Scientist: A phenylalanine sits amid charged and polar residues on the helical face of our target, a bacterial four helix bundle protein. The binder is a nanobody, numbered sequentially along its chain.

The target sequence: MSEIKSYKDLLIWQKGIDIALLSYKLIKDFPKEELYALSSQIKRCSISIASNIAEGYGRHSTQSYIQFIKIARGSLCELETQLLIAQKLGFIKEEEIFFELLNQITEESKMINSFINKLELSKS

The starting nanobody: EVQLVESGGRLVRTGGSLRLSCAASGRTISDSNAGWFRQAPGKEREVVAAIYSDGSLSWHADFVKGRFTISRDNAKNTVYLQMNSLKPEDTAVYYCKAYDSSGGRRVVAYWGQGTQVTVSS

Modelled complex:
Amino acid sequence: MSEIKSYKDLLIWQKGIDIALLSYKLIKDFPKEELYALSSQIKRCSISIASNIAEGYGRHSTQSYIQFIKIARGSLCELETQLLIAQKLGFIKEEEIFFELLNQITEESKMINSFINKLELSKS
Amino acid sequence: EVQLVESGGRLVRTGGSLRLSCAASGRTISDSNAGWFRQAPGKEREVVAAIYSDGSLSWHADFVKGRFTISRDNAKNTVYLQMNSLKPEDTAVYYCKAYDSSGGRRVVAYWGQGTQVTVSS
């Protein structure tokens, strides 16, 4: 109990923040014509991960909490897709950062799935 | 912990082919994303290719242009790099990298010792 006193103590939230920061770093070198297109979409998805985790934490019911964590998972998948599109289009200049970001996304997905399973079990 | 050992590097002629292997021991790497990197004399290390833990997706650096293919065999706990149409500029020490994904917050990366590839003109 003493370990989790805020959504800020959740590992999935903390990694969501890290993913957003890496995403912003990566898109700095994208073509300027993408500012209101792919770059904008990546920014929104990357922020949405941590934001939905925090909102779920603040909800009254465990079922509502689970639903927001699932929305965060959806944003994570969308972000991964958009990053892969960017790579295929040749927008990625910092390839090692891109590889690191994909690895962080993989780990966040595993942590989110585990978190959801734990919440589902606590309903019984 | 994970131990990574690369093998298969040798001297080859321009236009030749080579397959590198990265065998993991200790813990399995079947749940880890993995990649190949290289470092030529006097140059910074650069990513060559990467592959998802389940093999579903891979990507390759622009300079390989379809000449190299990363793959994995999770039953053998091994990651491969098939290198075709080799050029003198591919001469480098090639390193395997994998992540220890056993656990939550900390993601620790493991590197192999490297295998030398030399392409003669």

How should I read the outcomes?

Colleague: The structures and binding outcomes are all computational estimates, and none has been measured. Each round mutates the best design so far, the template, and is compared with it.

Scientist: What happens with Gly104 to Pro, in the nanobody's CDR3?

Colleague: It is predicted to bind more weakly. The glycine only grazes target Met111, and the variant has no reliable pose. Proline may restrict a backbone shape that the loop needs.

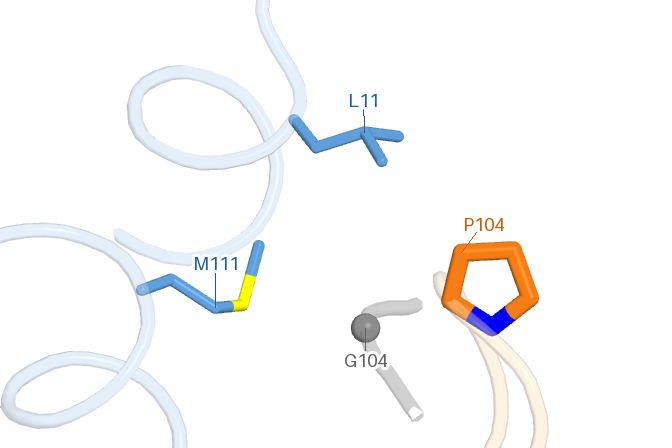
Gly104 to Pro, with the old residue in gray, the new one in orange, and target Leu11 and Met111 in blue. Each close-up shows one of several predicted models, with close polar atoms joined by dashes; the text counts only contacts that most of the models share.

Scientist: And Asn33 to Ser, in CDR1?

Colleague: Predicted binding is weaker, so the template stays. Asn33 hydrogen-bonds to target Asn103 and Thr106. The variant cannot be placed with confidence, but serine may be too short to bridge the two.

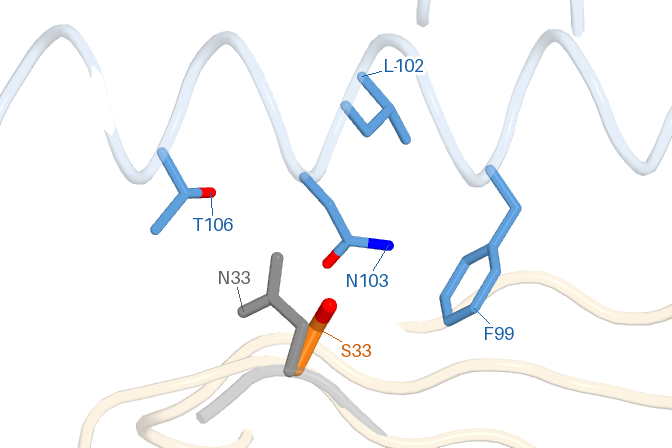
Asn33 to Ser, laid onto the template's pose, with target Asn103 and Thr106.

Scientist: What about Leu57 to Phe in CDR2, together with Tyr99 to Pro in CDR3?

Colleague: The pair is predicted to bind far more tightly and becomes the template. Phe57 rests against target Leu84, which leucine hardly reaches. Pro99 keeps contact with target Asn103 but gives up the tyrosine's packing on target Phe99 and its hydrogen bonds to Glu100 and Asn103.

Elsewhere, binder Lys97 gains a salt bridge to target Glu96, and binder Val47 also meets that glutamate. Binder Trp59 trades target Glu95 for Leu102, and binder Asp62 no longer lies near the like charge of Glu95. Neither mutation can take the credit alone.

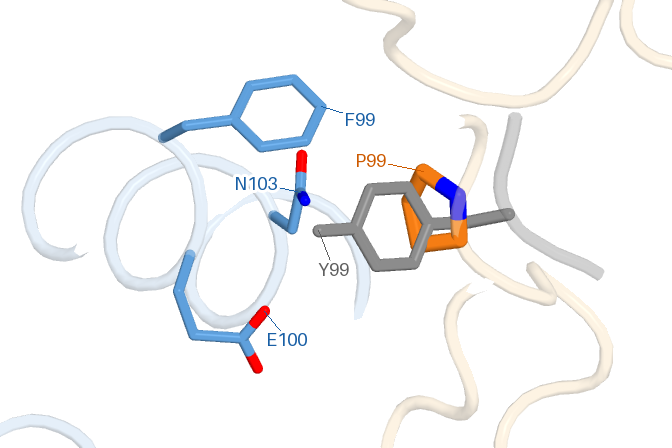
Tyr99 to Pro, with target Phe99, Glu100 and Asn103.

Scientist: How does Ala34 to Ser in CDR1 fare alongside Trp59 to Ser in CDR2?

Colleague: That variant is predicted to bind far more weakly and is set aside. Ala34 just brushes target Phe99, whereas Trp59 covers target Gln87, Phe98, Phe99 and Leu102. Losing the large ring is the likelier cause, though this round gives no trustworthy pose and does not separate the mutations.

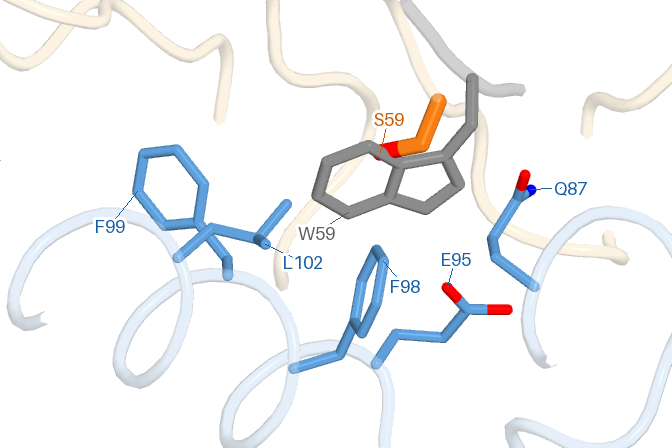
Trp59 to Ser, with target Gln87, Phe98, Phe99 and Leu102.

Scientist: Val107 to Leu, in CDR3?

Colleague: Tighter binding is predicted, and Leu107 joins the template. Valine lies against target Glu107 alone, while leucine also reaches Asn103 and Gln104. The extra carbon seems to improve the fit, since even polar side chains offer surface to pack against.

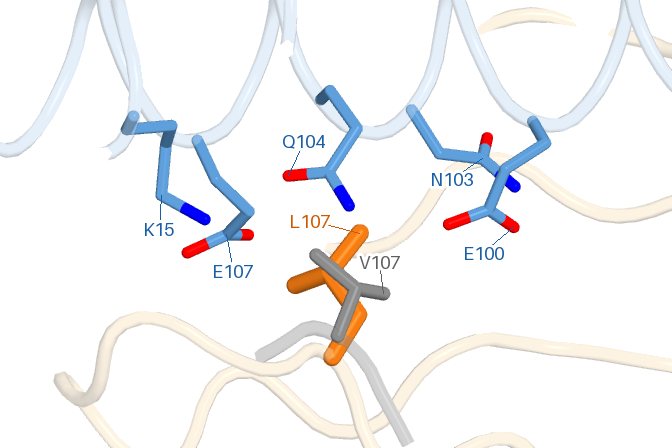
Val107 to Leu, with target Asn103, Gln104 and Glu107.

Scientist: What does Trp59 to Val do in CDR2?

Colleague: It is predicted to bind far more weakly, so tryptophan stays. Valine still meets target Gln87 and Phe98 but loses Phe99 and Leu102, and binder Lys97 also comes off target Phe99. A small hydrophobic side chain apparently cannot span this patch.

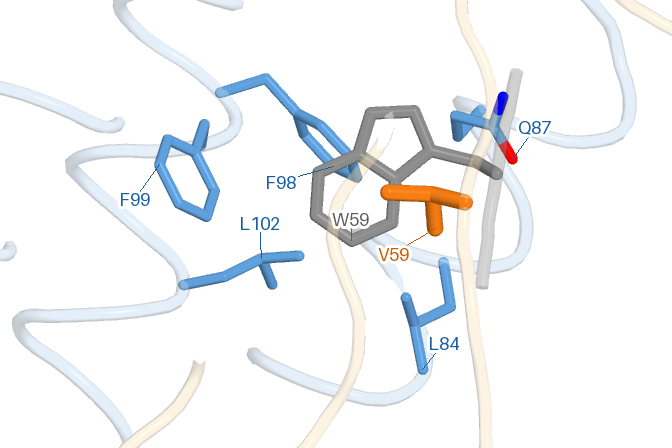
Trp59 to Val, with target Gln87, Phe98, Phe99 and Leu102.

Scientist: And Gly104 to Arg, in CDR3?

Colleague: Predicted binding is about the same, and the template keeps glycine. Faint contacts with target Leu11, Lys15 and Met111 give way to a backbone hydrogen bond to Lys15, and binder Gly103 gains one to target Glu107. The added bonds bring no evident benefit.

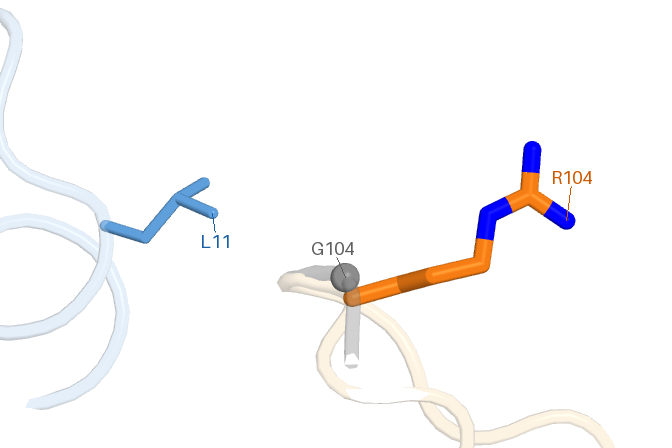
Gly104 to Arg, with target Leu11.

Scientist: What comes of Phe57 to His, in CDR2?

Colleague: Much weaker binding is predicted, so Phe57 remains. In the template its ring lies against target Leu84 and Lys88, and histidine keeps only Leu84. The smaller, more polar ring probably makes a poorer partner for the leucine and the lysine's hydrocarbon stem.

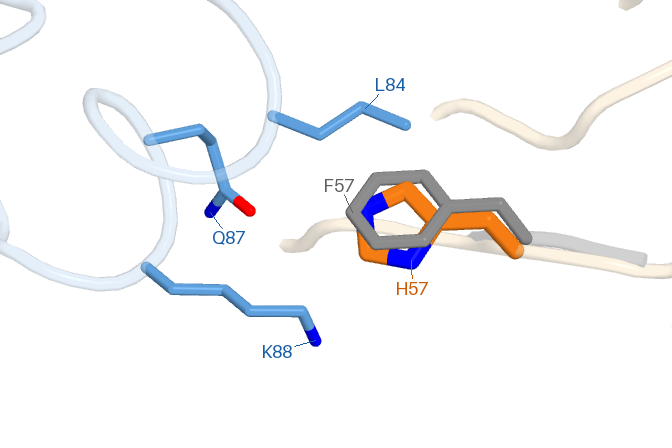
Phe57 to His, with target Leu84, Gln87 and Lys88.

Scientist: How about Ala109 to Tyr, in CDR3?

Colleague: This one is predicted to bind more tightly and is carried forward. Alanine has no lasting contact, while tyrosine leans on target Glu100 and hydrogen-bonds to both it and Asn103. That reach seems to outweigh binder Asp62 returning to the vicinity of target Glu95.

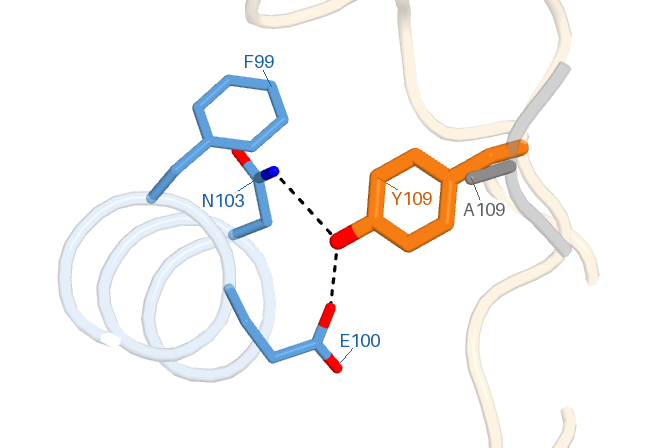
Ala109 to Tyr, with target Phe99, Glu100 and Asn103.

Scientist: Gly35 to Glu, in CDR1?

Colleague: The variant is predicted to bind more weakly and is dropped. Glycine scarcely touches target Phe99. Glutamate adds a hydrogen bond to target Asn103, and binder Asp31 gains a salt bridge to target Lys110. However, binder Phe37 loses target Glu96 and Phe99, and binder Val47 loses target Glu95. The lost framework packing probably costs more than the polar contacts repay.

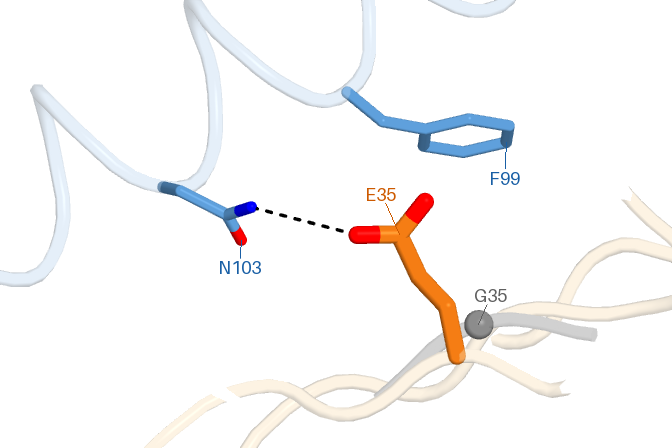
Gly35 to Glu, with target Phe99 and Asn103.

Scientist: And its CDR1 neighbour, Ala34 to Val?

Colleague: There is little change in predicted binding, so alanine stays. Either residue only skims target Phe99, though binder Asp62 moves away from target Glu95 in the variant.

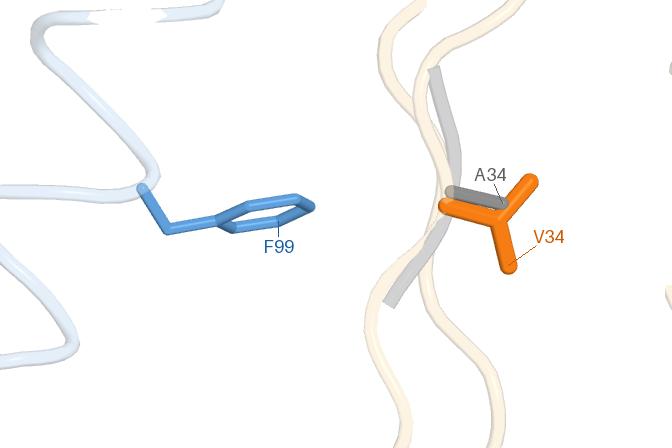
Ala34 to Val, with target Phe99.

Scientist: What happens with Ser53 to Trp, in CDR2?

Colleague: It is predicted to bind about as tightly as the template, which stands. Serine makes no consistent contact, and tryptophan merely brushes target Thr106, so the added bulk seems to find little to rest on.

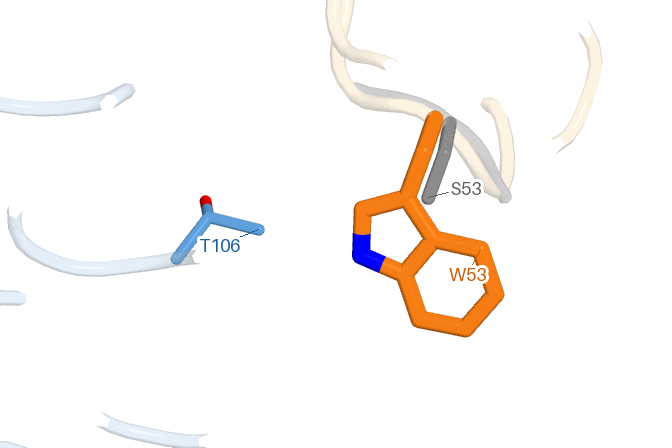
Ser53 to Trp, with target Thr106.

Scientist: Gly103 to Glu, in CDR3?

Colleague: Predicted binding is again level, and glycine is kept. Both residues graze target Leu11 and Met111. Glutamate loses a faint contact with target Glu107 and finds no partner for its charge.

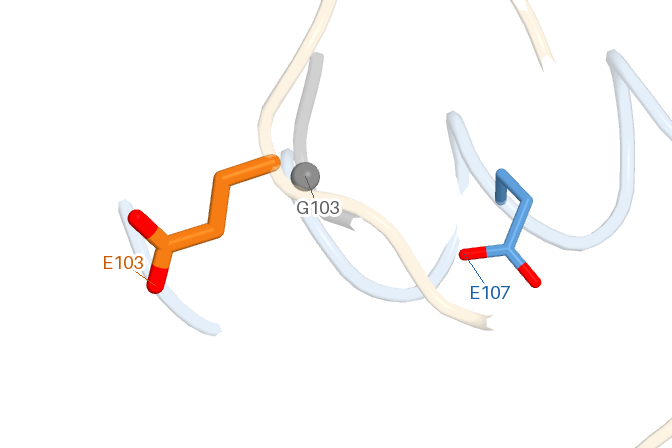
Gly103 to Glu, with target Glu107.

Scientist: What does Tyr109 to Gly do in CDR3?

Colleague: It weakens predicted binding, so tyrosine stays. Without a side chain, the position loses its packing on target Glu100 and its hydrogen bonds to Glu100 and Asn103. That agrees with the alanine comparison.

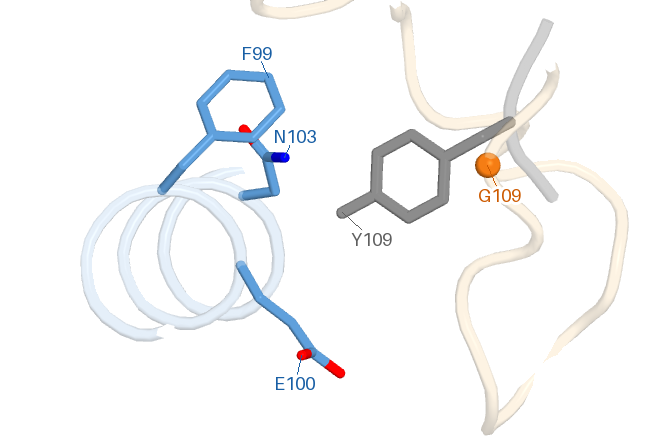
Tyr109 to Gly, with target Phe99, Glu100 and Asn103.

Scientist: And Trp59 to Ser in CDR2, with Arg105 to Asn in CDR3?

Colleague: This pair is predicted to bind far more weakly, and neither mutation is kept. Trp59 here covers target Gln87, Glu95, Phe98 and Phe99, of which serine retains only Gln87. Arg105 lies along target Gln14, with a backbone hydrogen bond to Lys15 and a salt bridge to Asp18, while asparagine just rests on target Leu11. Given the valine result, losing tryptophan could be enough, so the arginine's share is unknown.

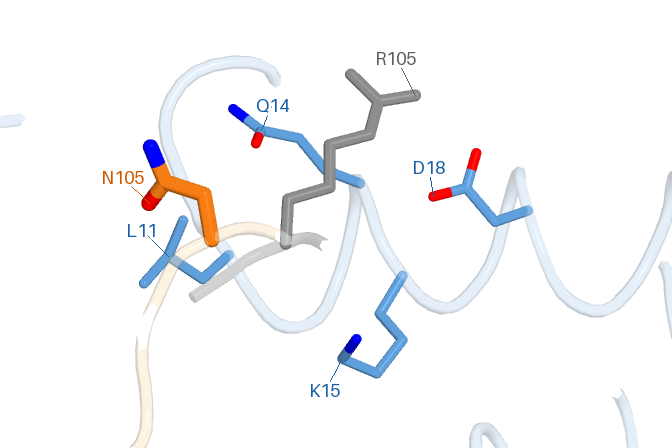
Arg105 to Asn, with target Leu11, Gln14, Lys15 and Asp18.

Scientist: How does Leu107 to Ser fare in CDR3?

Colleague: It is predicted to bind more weakly, so leucine remains. Serine hydrogen-bonds to target Glu107 but gives up packing across Asn103, Gln104 and Glu107. As with valine, covering less of this surface appears to be the drawback.

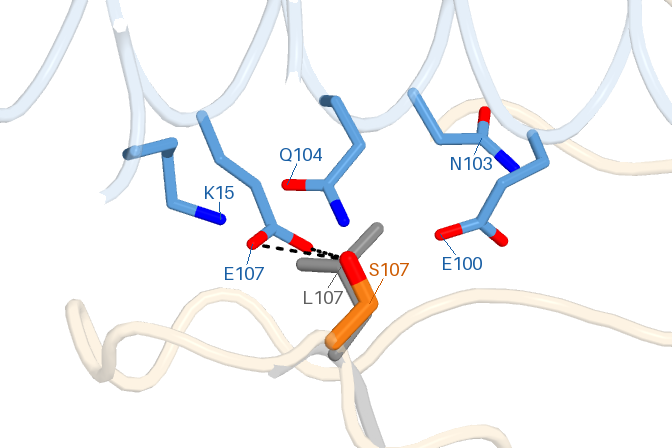
Leu107 to Ser, with target Asn103, Gln104 and Glu107.

Scientist: Which design ranks highest overall?

Colleague: The one carrying Leu57 to Phe, Tyr99 to Pro, Val107 to Leu and Ala109 to Tyr. It is predicted to bind far more tightly than the start, with a confidently modelled interface.

Its sequence: EVQLVESGGRLVRTGGSLRLSCAASGRTISDSNAGWFRQAPGKEREVVAAIYSDGSFSWHADFVKGRFTISRDNAKNTVYLQMNSLKPEDTAVYYCKAPDSSGGRRLVYYWGQGTQVTVSS

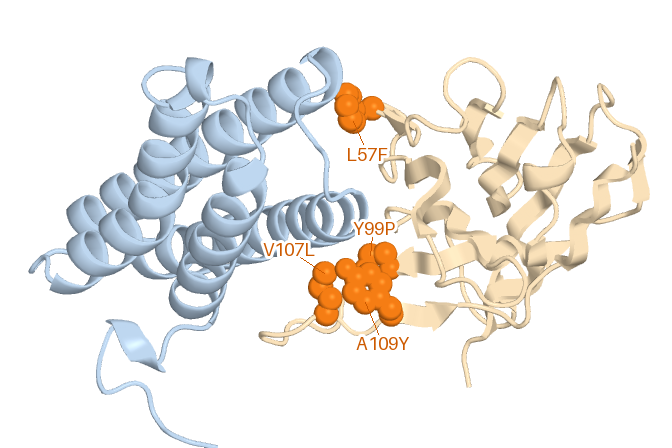
The whole final complex, with the target in pale blue, the binder in pale orange and the side chains that differ from the start as orange spheres.

Scientist: So what does this target want from a binder?

Colleague: The predictions favor large aromatic side chains in CDR2, with Trp59 over target Phe98 and Phe99, and Phe57 against target Leu84 and Lys88. In CDR3 they favor leucine at 107 for packing, and tyrosine at 109 to reach target Glu100 and Asn103. In CDR1, Asn33 offers an amide that bonds to target Asn103 and Thr106.

The modelled interface also uses binder Phe37, Val47 and Tyr52 for packing, and binder Lys97 and Arg105 for salt bridges to target Glu96 and Asp18. Like binder Pro99, none of these is tested alone.

The predictions argue against shrinking binder positions 33, 57, 59, 107 or 109, and against proline at 104 or glutamate at 35. Extra bulk at the fringe brings no clear gain. Above all, they favor keeping broad packing over trading it for a new hydrogen bond.